The starting design is an antibody Fv that sits against a PPOX class probable F420-dependent enzyme from Streptosporangiales, using loops from both chains. All structures and binding outcomes here are computed predictions, untested by experiment.

Target: MGKLNEDAKELLRRPIHGWATTVRSDGSLHNTVVWVDVDGDDVVFNTALGRVKDRNLRADPRVSVSVLDPENAFHLVSVSGTAKLEEEGADEVIDRLAKKYLGVDTYPYRQPGEERVTVRVTPEQVVYSPGR

Starting design: VH: EVQLVESGGGLVKPGGSLRLSCAASGFTLDYGFMHWVRQTPEKRLEWVATISLLLGETYFPDSVKGRFTISRDNAKNSLYLQMNSLRAEDTAVYYCARSNNPSFDITEVYMDVWGQGTTVTVSS VL: DIVMTQTPLSLSVTPGQPASISCKSSQRSKYSSGDSFLNWYLQKPGQSPQLLIYYVSRKYSGVPDRFSGSGSGTDFTLKISRVEAEDVGVYYCMQVLDERLTFGGGTKVEIK

Co-folded model of the target and the binder:
């Protein structure tokens, strides 16, 4: 059973862009950049209803999220696990992520009629490298 | 208020060059995509160039690849289209457009804000 | 080459009557999620294009309820349930396929 240790959580709390990998219905992989954070023992990121990540995860909840320290290519965390999609509270989550990554109180890229969705990843396997 | 204002259009001879500018206001060029789309005299819309604002990746149709480049200057909050080796078929109204969704997948883009356009005429 | 074919090329509608515009792609999306990212734009006379519908069926903010989009695969439709004078202009579909943004040829809607 993989759990995030505190050093892995510290790296995930930094405003480093992550990569999220989800599974398409034909078994191929979809890999995109995301803003990430830690909530308790879970990794969270946020997307919008109807996007590829949202559609993929509703059909197949397997997900991988990784971040790499831009100052040390051997300092990294990679989390594989199962996603839950949370629509309630998702606006507050994207606002929190906007504060983390942009330093602003509210998410500035919201499209009219857009519905935000939080992806909560329960870790099942964790790879953490503290670097060299 | 989000706005895009194009400038730099004009009359140019075949083989010439022209640089278009797009001044953005009400948002910063940090995330999402910016595009150039042209409208021909026949009123067809033709995509010309796209840049991913975070990743810096650029995309072009074959008809302009190698002749056109797209760039931005964040200090001036502006997008540019450098057009070289111009041809008569490049004659069009050129629009600057924004995709404000920070999807990093180009397949998910839609253009939510458009400028008023600037006219380029390529003629002897 | 990717081609987005719109029919009809022009449409003359009695006010208050419905209108339907077809957009057909020569190539389907490679995404196996089943959904397409087809968008619809309206260019009113003397104006720049404006977004109406994104992701096949999602109305952009401020777009009246009389507009609806549907379709899948290679076949997409924009419907106006009751055409009003302000709906005149040219309608364009657009989709990204193989990293290329392709517009349809346009459908002119006018009031008769």
């Amino acid at each position: 059973m993989g759990k995030l240790n505190e050093d892995a959580k510290e790296l995930l709390r930094r405003p480093i862009h992550g990569w999220a990998t989800t599974v398409r219905s034909d078994g191929s992989l979809h890999n995109t950049v995301v803003w990430v954070d830690v909530d308790g023992d879970d990794v969270v990121f946020n997307t919008a209803l109807g996007r590829v990540k949202d559609r993929n995860l509703r059909a197949d909840p397997r997900v991988s999220v990784s971040v790499l320290d831009p100052e040390n290519a051997f300092h990294l965390v990679s989390v594989s696990g199962t996603a839950k999609l949370e629509e309630e509270g998702a606006d507050e989550v994207i606002d929190r992520l906007a504060k983390k990554y942009l330093g602003v109180d509210t998410y500035p890229y919201r499209q009219p009629g857009e519905e935000r969705v939080t992806v909560r990843v329960t870790p099942e396997q964790v790879v953490y490298s503290p670097g060299r | 208020e989000v706005q895009l204002v194009e400038s730099g259009g004009g009359l140019v001879k075949p083989g010439g060059s022209l640089r278009l500018s797009c001044a953005a206001s009400g948002f910063t060029l940090d995330y999402g995509f910016m595009h150039w789309v042209r409208q021909t005299p026949e009123k067809r819309l033709e995509w010309v160039a796209t840049i991913s604002l975070l990743l810096g990746e650029t995309y072009f149709p074959d008809s302009v690849k190698g002749r056109f480049t797209i760039s931005r200057d964040n200090a001036k909050n502006s997008l540019y289209l450098q057009m070289n080796s111009l041809r008569a078929e490049d004659t069009a109204v050129y629009y600057c457009a924004r995709s404000n969704n920070p999807s990093f997948d180009i397949t998910e883009v839609y253009m939510d804000v458009w400028g008023q356009g600037t006219t380029v005429t390529v003629s002897s | 080459d990717i081609v987005m074919t719109q029919t009809p090329l022009s449409l003359s509608v009695t006010p208050g009557q419905p209108a339907s515009i077809s957009c057909k792609s020569s190539q389907r999306s490679k995404y196996s999620s089943g959904d397409s990212f087809l968008n619809w734009y309206l260019q009113k006379p003397g104006q720049s294009p404006q977004l109406l519908i994104y992701y096949v069926s999602r109305k952009y903010s401020g777009v009246p309820d009389r507009f609806s989009g549907s379709g899948s695969g290679t076949d997409f439709t924009l419907k106006i349930s009751r055409v009003e004078a302000e709906d005149v202009g040219v309608y364009y579909c657009m989709q990204v396929l193989d990293e290329r943004l392709t517009f349809g040829g346009g459908t002119k809607v006018e009031i008769k």

Numbering is sequential along each chain, and antibody residues are marked heavy or light. Heavy Y31 lies against target H17, W35, L102 and Y109, while heavy CDR3 stretches from target H30 and V33 past R51 and V52 to Y109 and Q111. Light CDR1 covers target R24, S25, V52 and R55.

The first design combines heavy N100Y and light S33N. Heavy N100 rests on target Y109 and makes a backbone hydrogen bond with Q111, while light S33 only grazes target S25, R55 and N56. The pair is predicted to improve binding and is carried forward. Heavy Y100 keeps only the contact with target Y109, but light N33 hydrogen-bonds to target N56 and lies against R55, adding a backbone hydrogen bond there. Asparagine's longer reach may explain the gain, though the edits are not separated.

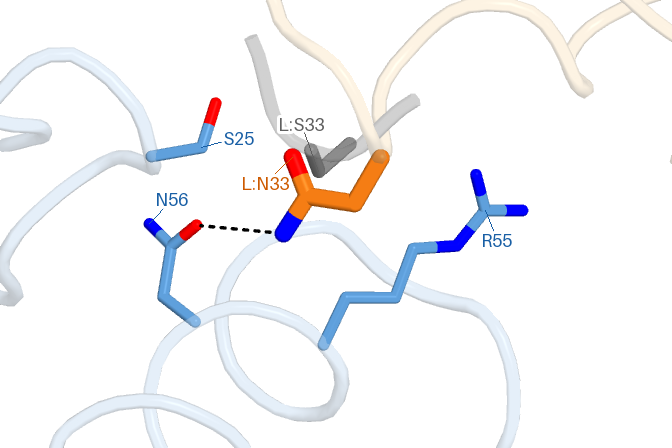
Light S33N beside target S25, R55 and N56, with the old side chain gray, the new one orange and target residues blue. These views use one predicted model apiece and draw its polar contacts as dashes; the text goes by what most predictions agree on, which may be fewer bonds.

Next come heavy Y31F and heavy D105Q. The tyrosine hydrogen-bonds to target H17 and W35, the aspartate to target H30. Predicted binding is greatly reduced against the best design so far, and both edits are dropped. The antibody cannot be placed reliably, so the missing hydroxyl and the longer, neutral glutamine both remain suspects.

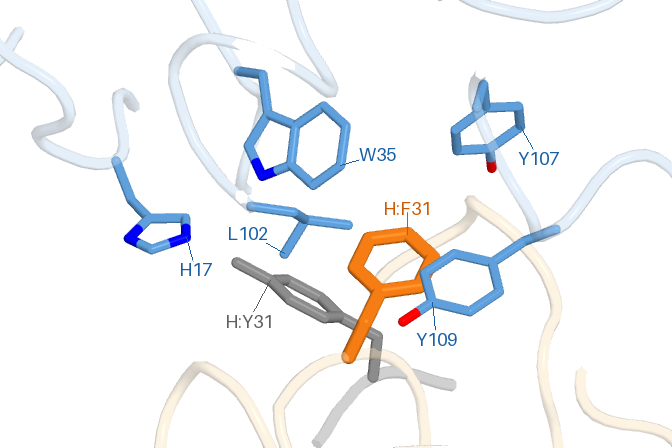
Heavy Y31F with target H17, W35, L102, Y107 and Y109.

Heavy F104P replaces a ring that leans on target V33. The predicted effect is strongly negative, so phenylalanine stays. No dependable pose emerges, but proline plausibly both shrinks the hydrophobic contact and distorts the loop.

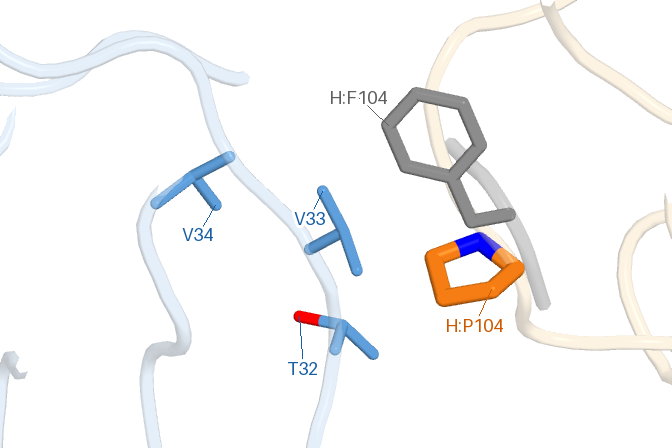
Heavy F104P with target T32, V33 and V34.

Heavy P102G removes a proline lying against target Y107 and Y109. This design is predicted to bind more tightly and becomes the best design so far. Glycine hardly reaches the target, yet neighboring heavy N101 gains a backbone hydrogen bond with target R51. Releasing proline's constraint probably lets the loop settle better.

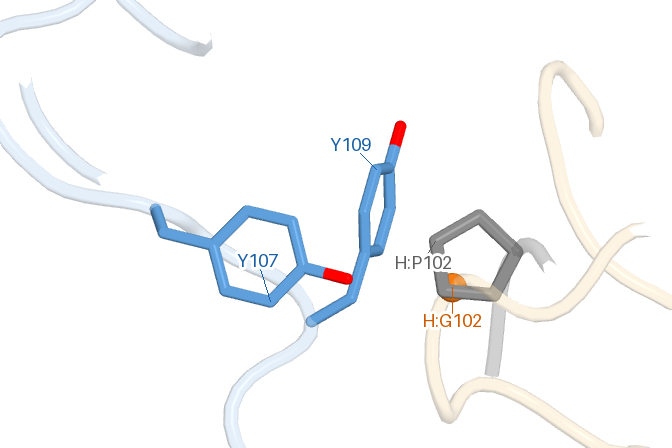
Heavy P102G with target Y107 and Y109.

Heavy L54Q puts an amide where leucine meets target H17. The edit is predicted to impair binding and is discarded. Glutamine only brushes the histidine, suggesting that a nonpolar surface suits this ring better.

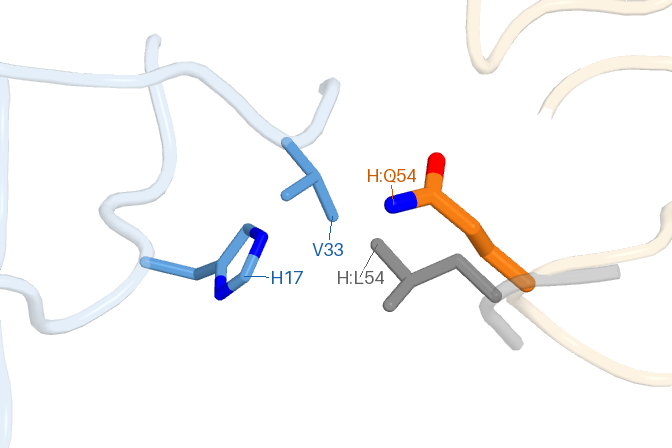
Heavy L54Q with target H17 and V33.

Heavy G102R adds a long, charged side chain where glycine skims target R51, Y107 and Y109. The result is expected to be a much weaker binder, so glycine remains. Arginine lies against target W35, Y107 and Y109 but also approaches target R116. Repulsion between the positive charges likely outweighs the added packing.

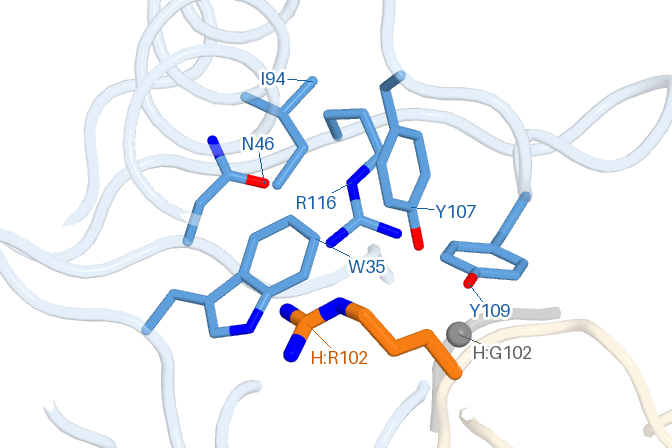
Heavy G102R with target W35, N46, I94, Y107, Y109 and R116.

Heavy L54V and heavy Y110R alter residues touching target H17 and Q111, respectively. Together they are predicted to impair binding severely, and neither is kept. Heavy R110 forms a salt bridge with target E114, while heavy V54 has no lasting contact. Valine may be too short to reach the histidine, but this design alone cannot assign the loss.

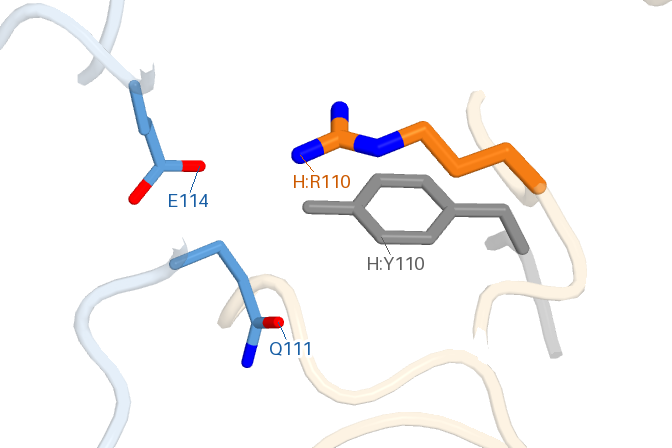
Heavy Y110R with target Q111 and E114.

Heavy D105N neutralizes the aspartate that hydrogen-bonds to target H30. Predicted binding is reduced, and aspartate stays. Asparagine still makes the bond, so the contacts do not explain the loss. A carboxylate may simply be the better partner for histidine.

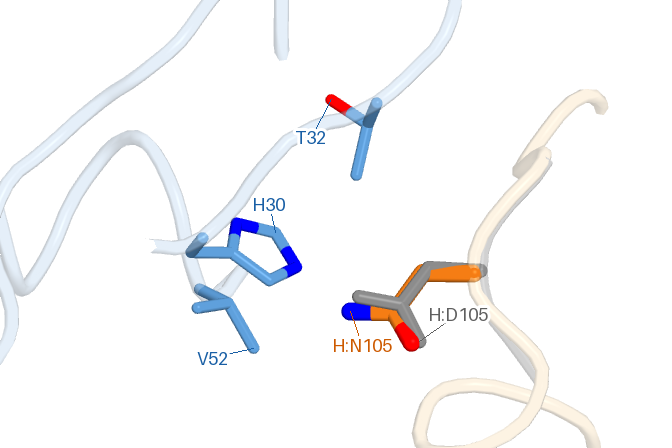
Heavy D105N with target H30, T32 and V52.

Heavy D30N and light D35S each remove an acid, the former hydrogen-bonded to target Y109 and the latter now just grazing target R55. Predicted binding is essentially unchanged, and the pair is not adopted. Heavy N30 loses its hold, while light S35 settles against target R55. Contacts also appear elsewhere, including heavy L55 with target W19, so gains and losses may cancel.

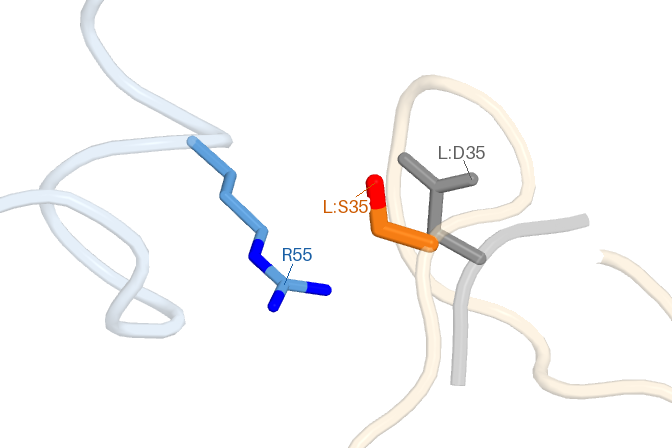
Light D35S with target R55.

Heavy Y110R now appears alone, replacing the ring that rests on target Q111. The predicted effect is about neutral, and tyrosine is retained. This time arginine lies near the like charge of target R51, without the salt bridge to E114. Since the edit is tolerated alone, the earlier large loss probably comes from heavy L54V or from the combination.

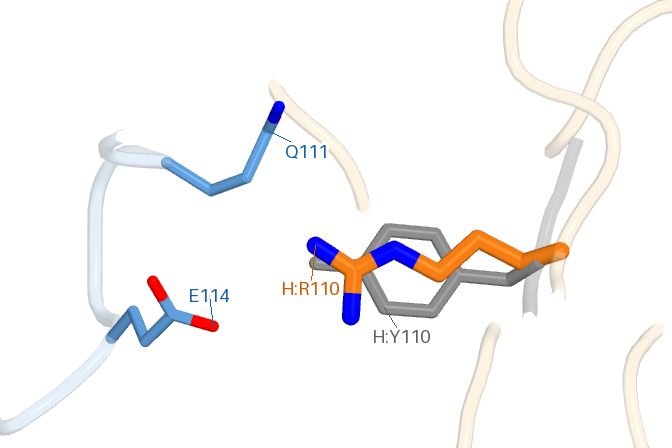
Heavy Y110R with target Q111 and E114.

Heavy F104L and light F37Y change two phenylalanines, the first on target V33 and the second on target R51, V52 and R55. The design is predicted to bind more weakly and is set aside. Leucine still meets target V33, and the new hydroxyl hydrogen-bonds to the backbone of target G50 and V52. Other polar contacts form, but heavy Y31 loses target L102 and heavy L54 loses target H17. The heavy chain may sit less well, through either edit.

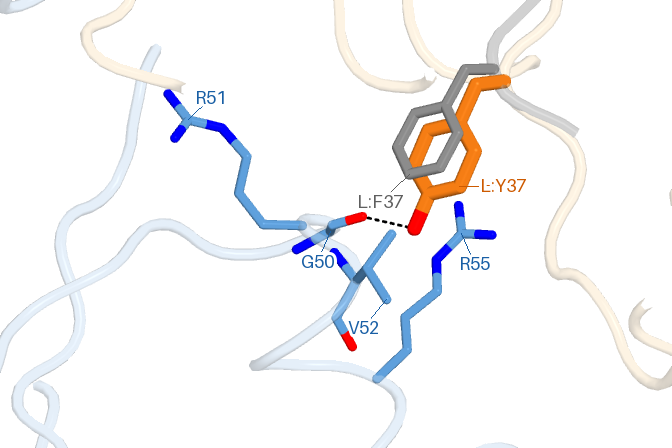
Light F37Y with target G50, R51, V52 and R55.

Heavy E108W replaces a glutamate that lies along target R51 and V52 and hydrogen-bonds to the latter's backbone. Predicted binding is sharply reduced, so glutamate stays. The resulting pose is too uncertain to read. Tryptophan's side chain cannot accept that hydrogen bond and is probably too bulky here.

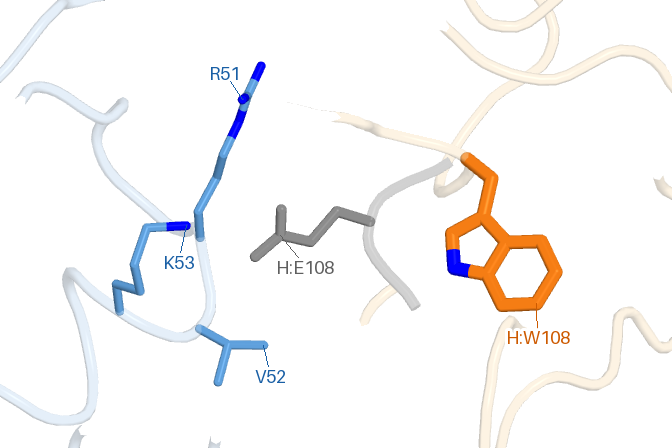
Heavy E108W, laid onto the earlier design's pose, with target R51, V52 and K53.

Heavy F104L returns alongside light Y31W. The phenylalanine touches target V33, and the tyrosine target R24 and D26. This is expected to be a weaker binder, and neither edit is kept. Leucine holds its contact, while tryptophan retains only target R24. Again heavy Y31 loses target L102 and heavy L54 loses H17, and heavy Y31 also gives up its hydrogen bond to that histidine. The repeated pattern casts suspicion on heavy F104L without isolating it.

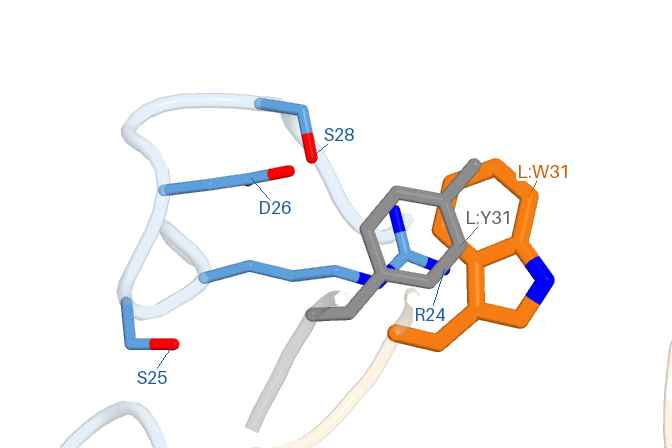
Light Y31W with target R24, S25, D26 and S28.

Heavy Y100N restores the starting asparagine, and light G34E adds an acid. The tyrosine currently rests on target Y109, with a backbone hydrogen bond to Q111, while the glycine has no stable partner. The predicted effect is positive, making this the best design so far. Heavy N100 preserves the tyrosine's contacts, and light E34 forms a salt bridge with target R24 and touches V52. That charge pairing is the likeliest explanation, although neither edit is tested alone.

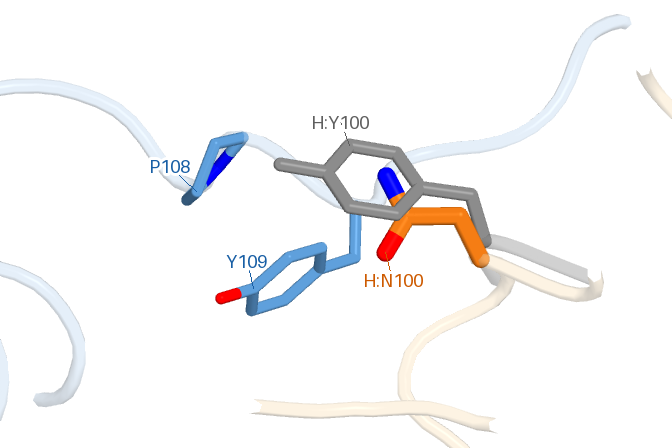
Heavy Y100N with target P108 and Y109.

Heavy L55I and light E34R change a leucine on target W19 and the glutamate paired with target R24. The design is predicted to bind far more weakly, and both edits are dropped. Isoleucine merely brushes target V33, light R34 faces the positive target R24, and light N33 stops packing against target R55. Turning attraction into repulsion is a likely cause, though losing the tryptophan contact may contribute.

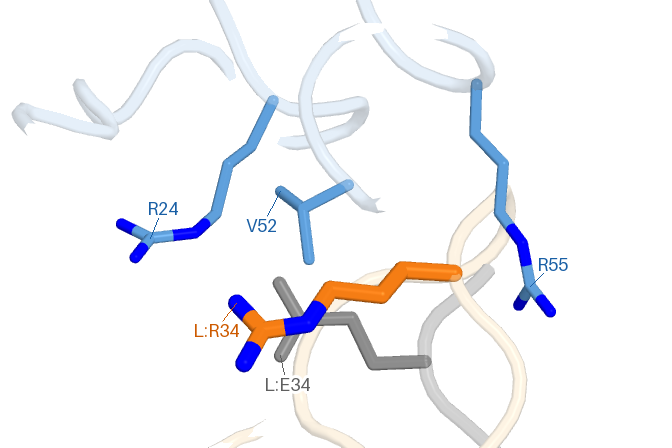
Light E34R with target R24, V52 and R55.

Heavy G102W and light Y60W put tryptophans where glycine skims target R51, Y107 and Y109 and tyrosine meets target P112. Predicted binding is about the same, so the best design so far stands. Heavy W102 lies against target W35, Y107 and Y109, and light W60 adds target Q111, while heavy Y31 loses target L102. Bulk seems tolerable at heavy 102, which supports charge as arginine's problem there.

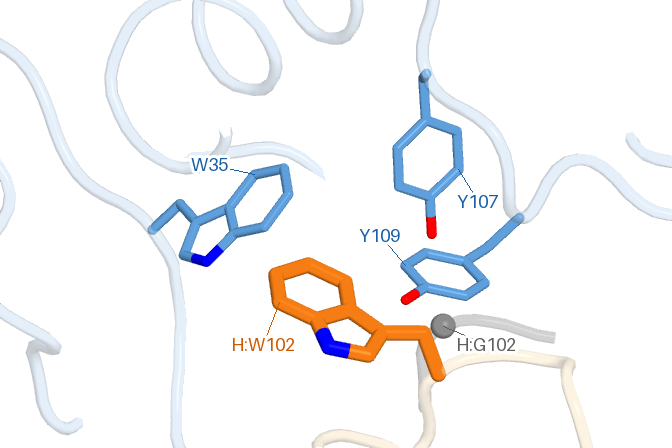
Heavy G102W with target W35, Y107 and Y109.

Heavy Y31S and light S32R replace the tyrosine among target H17, W35, L102 and Y109 and the serine hydrogen-bonded to target S25. The predicted effect is negative, and the pair is discarded. Heavy S31 keeps only a hydrogen bond to target Y109, and light R32 scarcely meets target S25. Heavy N100 also loses its bond to target Q111, and light Y60 leaves target P112. Either edit could be loosening the fit.

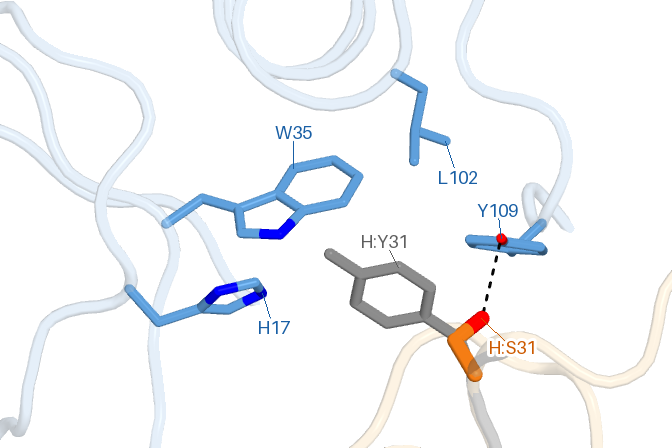
Heavy Y31S with target H17, W35, L102 and Y109.

The best design overall carries heavy P102G, light S33N and light G34E, with heavy 100 back at asparagine. It is predicted to bind much more tightly than the start, and its interface is modelled with confidence.

Final design: VH: EVQLVESGGGLVKPGGSLRLSCAASGFTLDYGFMHWVRQTPEKRLEWVATISLLLGETYFPDSVKGRFTISRDNAKNSLYLQMNSLRAEDTAVYYCARSNNGSFDITEVYMDVWGQGTTVTVSS VL: DIVMTQTPLSLSVTPGQPASISCKSSQRSKYSNEDSFLNWYLQKPGQSPQLLIYYVSRKYSGVPDRFSGSGSGTDFTLKISRVEAEDVGVYYCMQVLDERLTFGGGTKVEIK

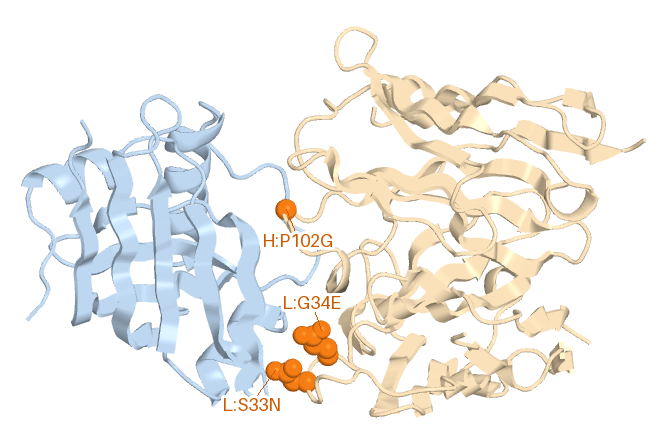
The whole final complex, with the target pale blue, the binder pale orange and side chains that differ from the start as orange spheres.

On the heavy chain, the predictions favor tyrosine at 31, offering a ring and a hydroxyl to target H17 and W35, with leucine at 54 against target H17 and phenylalanine at 104 against target V33. They also favor aspartate at heavy 105 for target H30 and glutamate at heavy 108 beside target R51 and V52. Glycine suits heavy 102 better than proline, and added bulk brings no evident gain. On the light chain, they favor polar partners for the target's basic patch: serine at 32 for target S25, asparagine at 33 for target R55 and N56, and glutamate at 34 for target R24. These light-chain preferences, like that at heavy 31, rest on paired edits.

The predictions argue against positive charge near target R24 or R116, proline at heavy 104, tryptophan at heavy 108, a neutral amide at heavy 105, and polar or probably shorter side chains at heavy 54. Matched charges and well-placed hydrogen bonds appear to matter more to this target than extra contact alone.